# Substitutions in a minibinder against a bacterial prolyl isomerase

The site on this Cellvibrionaceae peptidyl-prolyl cis-trans isomerase mixes nonpolar side chains, charged groups and exposed backbone across its strands and loops. A helical binder has to cover the nonpolar surface while supplying partners for the polar groups it buries. All structures and outcomes here are model predictions, untested by experiment.

Target sequence: MHVEKDRVVSFHYSLREVGGDPIEDNKGAVPMAYLHGHGNLLPALEAEMEGMTEGETRVISLPPEKAYGLRNENALQKVPVKHLIGTYKRLMPKMIVRVNTNKGERNASVIKAGKFMVELDMNHPFAGVALEFTVEVLNIREAQAEEIAHGHAHGDGGHHH

Starting binder, 84 residues: DKLFKEAEKLIKEFDKKYKGKELKNKEEFDEAFEYMQEINEVLDELRKRKDKKSKKLIKKLEKIQKELNKKFKKYWRRKGLNYQ

Folding the sequences together gives this model.
């Protein structure tokens, strides 16, 4: 059985920046499971997993354009500290904060904090980063009708509406 | 002292709910974010003091802030990879 649309795929992965140190993996944790072909995984990664079989390991290199995108300079913004969600008297570089914007609540990383204004980076942490995934497929099964109807895989024992 | 008891409660809560654990879903992320805000409030009050116990509690809470920030970043990194 191979990875294809309407199959539930369970896998382990490890992730690193291309040419860099390891960032994370889930090999010591519960495998990630998803319904293939329904947009539940990074699109380019999902595409590269097509046709894999149980027990196969594949190294998948994605340039930034196919991963989390290029860095967007318009996502670097200076906002009033009062627009941050929560109360902050001390903001440090690299802190993850939530901010109210005219398009809703966003995650951001602090670049530089002033008394009244804060410079934020709202780019995804992997924007502009070429990534290497090492994927090991553990199990492939046909999806249940409920999973297809809902557009996602159900966990252990299934999720009944 | 009420402030010290509150700080110690937050430290115990970290050990019980967060230490060595990942944030698995949006509910856990939102709860951890609210917990961070409680820490921020207590830190703001502790920083007004100059005694040794306050300084020790500040150090512990700042370490917890760093650990929570790593969990937030890891959760944010996994968004868009996570199955939904």
């Amino acid at each position: 059985m191979h990875v294809e649309k309407d199959r539930v795929v369970s896998f382990h992965y490890s992730l690193r920046e291309v040419g860099g140190d390891p960032i994370e993996d889930n090999k010591g944790a519960v495998p990630m499971a998803y319904l293939h072909g329904h947009g539940n995984l990074l699109p380019a990664l999902e595409a590269e997993m097509e046709g894999m079989t149980e027990g196969e390991t594949r190294v998948i290199s994605l340039p930034p354009e196919k991963a989390y995108g290029l860095r967007n300079e318009n996502a670097l913004q200076k906002v009033p500290v009062k627009h941050l969600i929560g109360t902050y008297k001390r903001l440090m570089p690299k802190m993850i904060v939530r901010v109210n914007t005219n398009k809703g609540e966003r995650n951001a990383s602090v670049i530089k904090a002033g008394k009244f204004m804060v410079e934020l980076d709202m780019n995804h942490p992997f924007a502009g980063v070429a990534l290497e995934f090492t994927v090991e497929v553990l199990n492939i099964r046909e999806a249940q009708a409920e999973e297809i109807a809902h557009g996602h895989a159900h966990g252990d024992g299934g999720h009944h509406h | 002292d009420k402030l010290f008891k509150e700080a110690e409660k937050l430290i115990k809560e970290f050990d019980k709910k967060y230490k060595g654990k990942e944030l698995k879903n949006k509910e856990e992320f939102d709860e951890a974010f609210e917990y961070m805000q409680e820490i921020n409030e207590v830190l703001d009050e502790l920083r007004k003091r100059k005694d040794k116990k306050s300084k020790k509690l500040i150090k512990k809470l700042e370490k917890i802030q760093k650990e929570l920030n790593k969990k937030f970043k890891k959760y944010w990194r996994r968004k868009g990879l996570n199955y939904q």

The binder meets the target through helix 2, helix 3 and a C-terminal loop. Each variant is compared with the working design, the best sequence up to that point.

## The C-terminal loop and the helices

Once Arg77Asn and Leu81Phe are in the binder, predicted affinity is far lower, and no reliable complex emerges. In the working design, Arg77 on helix 3 forms a salt bridge with target Glu24, while loop residue Leu81 rests against target Tyr13, Met32, Leu41 and Phe133. Asparagine cannot supply the charge and phenylalanine may fit poorly, so either could be responsible.

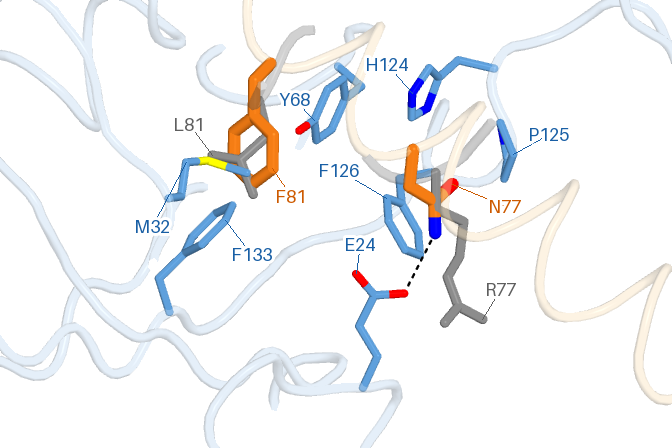
Arg77Asn and Leu81Phe near target Glu24, Met32 and Phe133, with old side chains gray, new ones orange and target residues blue. In every panel, a dashed line is a polar contact in that particular model; some don't hold up in repeat predictions, and the text doesn't count them.

For the helix 2 variant Asn40Gln, the predicted verdict is an improved binder. Asparagine only grazes target Thr87 and Tyr88, whereas glutamine hydrogen-bonds to the backbone of target Lys89 and Arg90. The extra methylene probably brings the amide within reach. Other contacts shift in both directions, and Gln40 joins the working design.

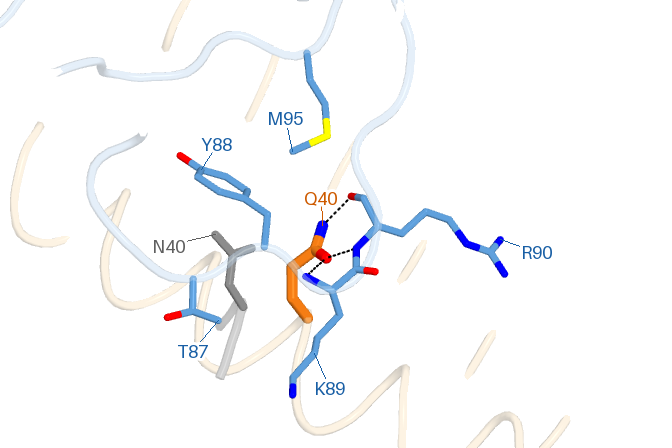
Asn40Gln with target Thr87, Tyr88, Lys89 and Arg90.

Gln37His with Asn69Trp is predicted to disfavor binding strongly, leaving the binder's placement uncertain. Gln37 on helix 2 normally hydrogen-bonds to the backbone of target Thr87, and Asn69 on helix 3 to that of target Lys94 and Ile96. A bulky indole is unlikely to reproduce asparagine's bonds, although this pair cannot separate the two effects.

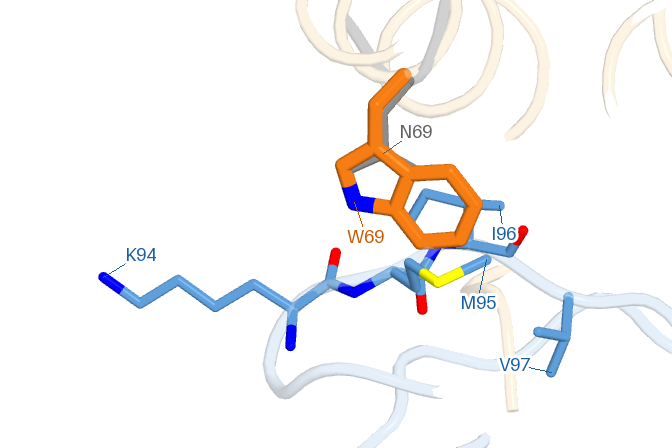
Asn69Trp, laid onto the earlier pose, with target Lys94, Met95, Ile96 and Val97.

Modeling suggests that, upon Gln37Tyr and Trp76Arg, the binder loses much of its affinity. No dependable pose results. Trp76 on helix 3 had spread across target Ile96, Asn107, Ala108 and Asn123 through Pro125, a surface that flexible, charged arginine may cover poorly. Tyrosine may also be too long to keep the bond made by Gln37.

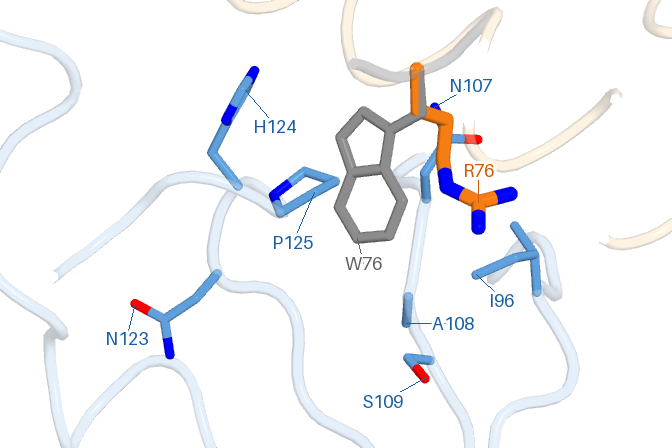
Trp76Arg, laid onto the earlier pose, with target Ile96, Asn107, His124 and Pro125.

## The C-terminal loop and outlying positions

Evaluating Lys73His with Leu81Val suggests much poorer binding. Histidine on helix 3 keeps lysine's contact with target Ile96. Valine retains a backbone hydrogen bond to target Tyr68 and packs against that residue, but gives up Met32 and Phe133, plausibly because it is too short. Binder Gln40 also loses its bond to target Arg90.

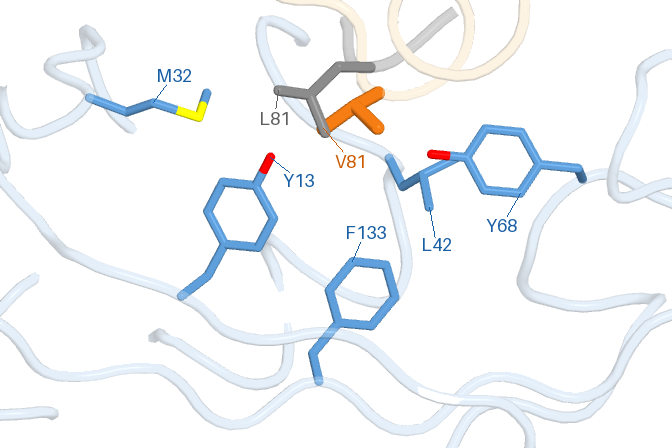
Leu81Val with target Met32, Tyr68 and Phe133.

With Glu41Arg and Leu81Glu in place, expected affinity is far lower, and the complex is not credibly modeled. Glu41 on helix 2 had only brushed target Lys89, which arginine could repel. Glutamate at 81 would bring a carboxylate to nonpolar target Met32 and Phe133, where shedding water is probably costly.

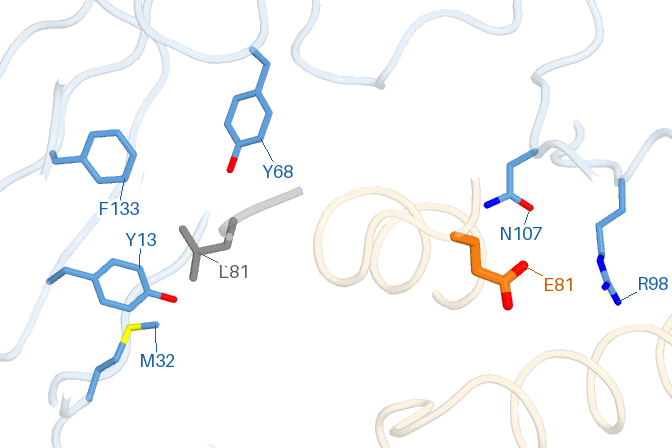
Leu81Glu, laid onto the earlier pose, with target Tyr13, Met32, Tyr68 and Phe133.

The variant combining Glu41Ala and Asn82Ile is predicted to be an improved binder. Alanine, like glutamate, scarcely meets target Lys89. In the loop, isoleucine packs against target Met32, where asparagine only skimmed target Asn40 and Leu41. Binder Leu81 regains target Leu41, and Tyr83 pairs its backbone with that of target Asn40. A better-seated loop is a plausible explanation, though neither substitution is tested alone. Both are carried forward.

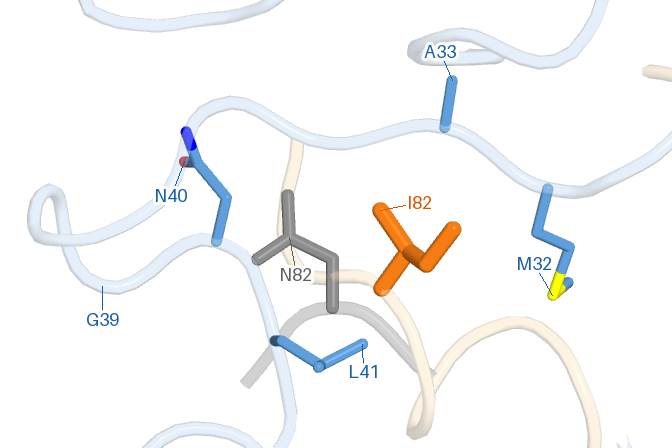
Asn82Ile with target Met32, Asn40 and Leu41.

Asp15Asn has a neutral predicted influence on binding. Neither side chain at this helix 1 position makes lasting contact with the target, so removing the charge presumably matters little. The working design keeps Asp15.

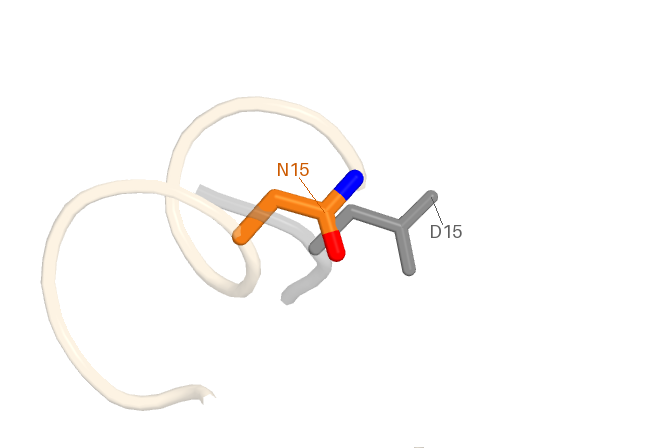
Asp15Asn, with no target residue close enough to be drawn.

Upon Tyr83His, modeling suggests that the binder retains about the same affinity. Both loop residues lie against target Asn40 and share a backbone-to-backbone hydrogen bond with it. That bond needs no particular side chain, which may explain the tolerance. Tyr83 stays.

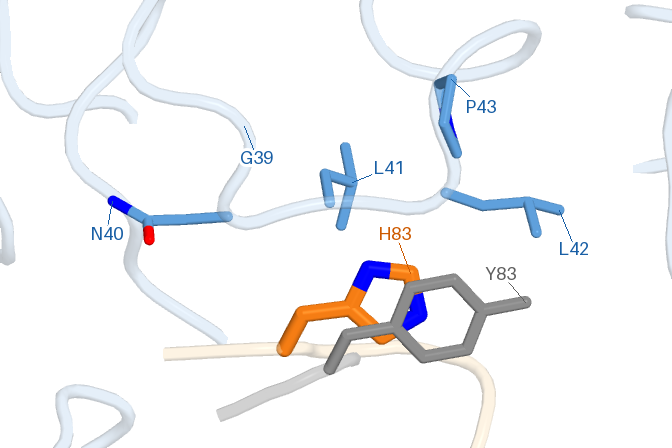
Tyr83His with target Gly39, Asn40 and Leu41.

## The faces of helices 2 and 3

Assessment of Lys73Val with Arg78Tyr points to much poorer binding. Valine keeps target Ile96 but no longer reaches Pro125. Tyrosine trades the salt bridge between Arg78 and target Glu24 for a glancing contact with Met32, and binder Arg77 loses its bridge to Glu24 too. Leaving this carboxylate without those partners probably contributes.

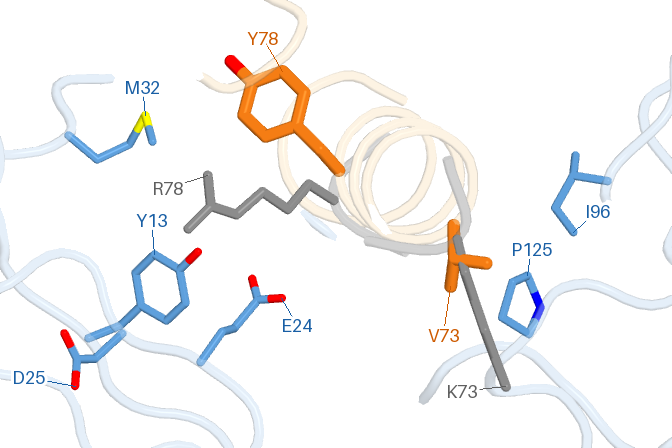
Lys73Val and Arg78Tyr with target Glu24, Met32, Ile96 and Pro125.

Once Phe33Tyr and Tyr75Pro are introduced, computed affinity falls sharply, with no trustworthy pose. Phe33 on helix 2 had packed against target Val97 and Arg98, where an added hydroxyl might lack a partner. Tyr75 has no persistent target contact, but proline lacks an amide hydrogen and could distort helix 3.

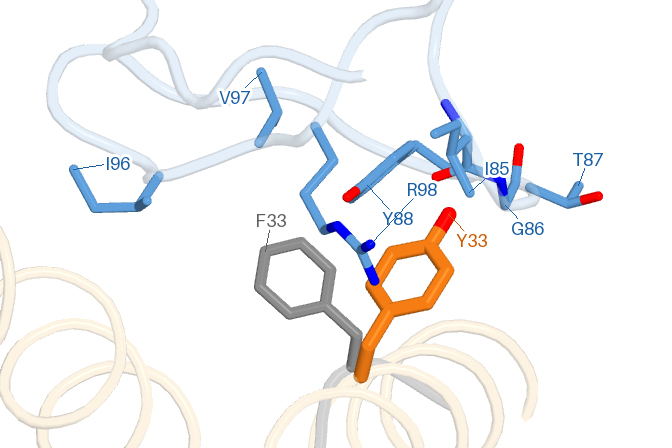
Phe33Tyr, laid onto the earlier pose, with target Ile85, Val97 and Arg98.

For Phe72Tyr with Tyr75His, the predicted verdict is an impaired binder. Tyrosine at 72 still packs against target Ile96, and position 75 remains out of steady contact. However, binder Lys73 loses Ile96, and Gln40 loses its bonds to the backbone of target Lys89 and Arg90. The binder may have shifted, but the local contacts do not show why.

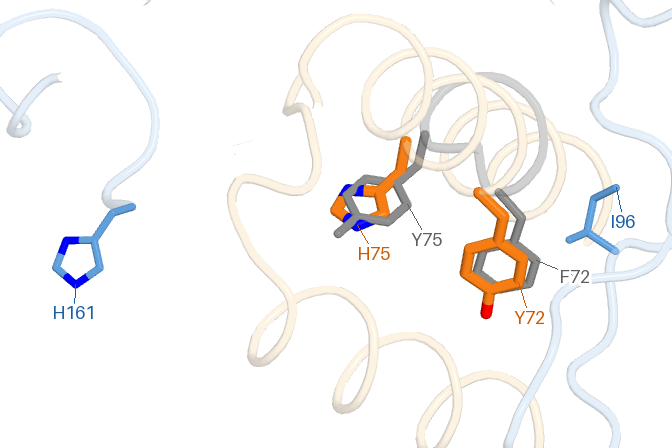
Phe72Tyr and Tyr75His with target Ile96 and His161.

Trp76Phe with Ile82Val is predicted to disfavor binding strongly, and the binder finds no convincing position. Both substitutions shrink a packing residue: Trp76 had covered target Ile96, Asn107, Ala108 and Met122 through Pro125, and Ile82 had met target Met32. As with arginine, phenylalanine may be unable to replace the broad indole, though valine could share responsibility.

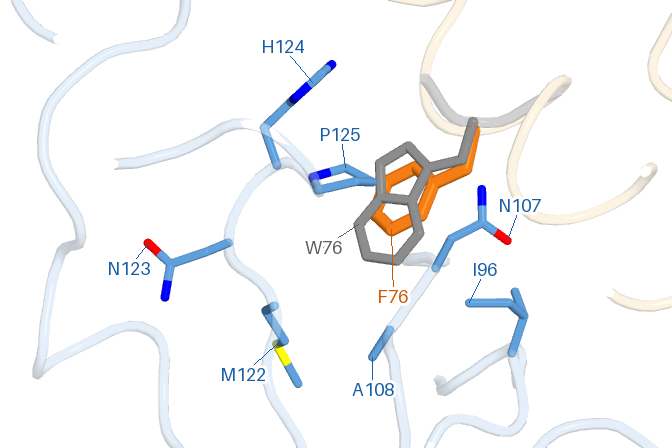
Trp76Phe with target Ile96, Asn107, Met122, His124 and Pro125.

Modeling suggests that, with Gln37His and Lys79Ser, the binder gains affinity. Histidine preserves glutamine's packing against target Gly86 and Tyr88 and its bond to the Thr87 backbone. Loop position 79 has no regular target contact before or after, so the contacts leave the gain unexplained. Both substitutions enter the working design. Since His37 is accommodated here, Asn69Trp becomes the likelier cause of the earlier paired loss.

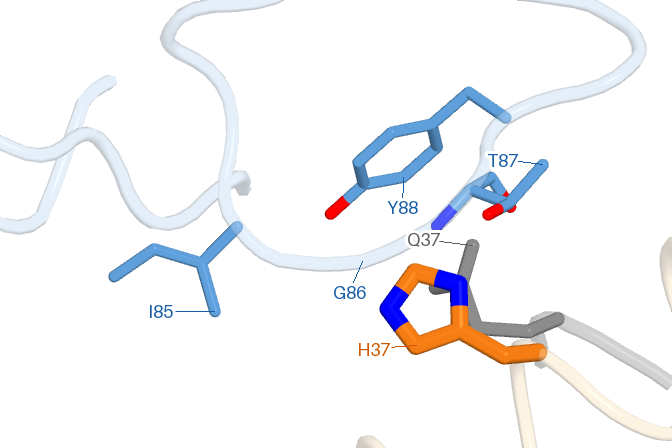
Gln37His with target Gly86, Thr87 and Tyr88.

Evaluating Arg47Gly with Arg78Pro suggests far poorer binding and yields no reliable complex. Arg47 on helix 2 had packed against target Arg90 despite their like charges, while Arg78 only lightly touches target Tyr13 and Glu24 in this working design. Glycine and proline both tend to destabilize helices, so altered structure may matter as much as lost contact.

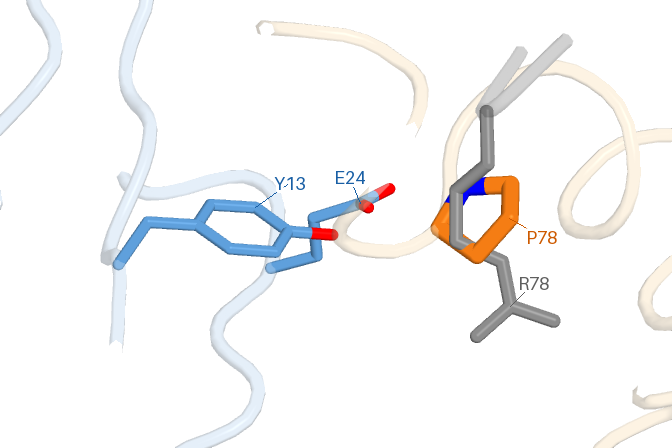
Arg78Pro, laid onto the earlier pose, with target Tyr13 and Glu24.

## The whole interface

The best design carries Gln37His, Asn40Gln, Glu41Ala, Lys79Ser and Asn82Ile. It is predicted to bind far better than the starting sequence, with a confidently modeled interface.

Final binder: DKLFKEAEKLIKEFDKKYKGKELKNKEEFDEAFEYMHEIQAVLDELRKRKDKKSKKLIKKLEKIQKELNKKFKKYWRRSGLIYQ

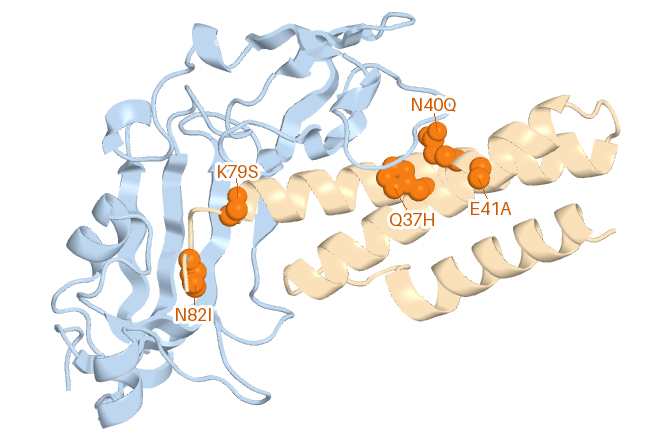
The final complex, with the target pale blue, the binder pale orange and side chains that differ from the start as orange spheres.

The predictions favor nonpolar packing flanked by polar groups that reach the target's backbone. On binder helix 2, this means Phe33 against target Val97 and Arg98, Asp30 paired with Arg98, histidine or glutamine at 37 for target Thr87, and Gln40 for target Lys89 and Arg90. On helix 3, they favor the small amide of Asn69 beside target Lys94 and Ile96, Phe72 and Lys73 on Ile96, the large ring of Trp76, and positive charge near target Glu24, notably Arg77. In the loop, they favor aliphatic Leu81 and Ile82 against target Met32 and Leu41, while position 83 accepts tyrosine or histidine.

Because every predicted loss involves paired substitutions, the cautions are inferences. The predictions argue against resizing or charging Leu81, replacing Trp76, enlarging Asn69, removing the arginines near target Glu24, and placing proline or glycine in the contacting helices.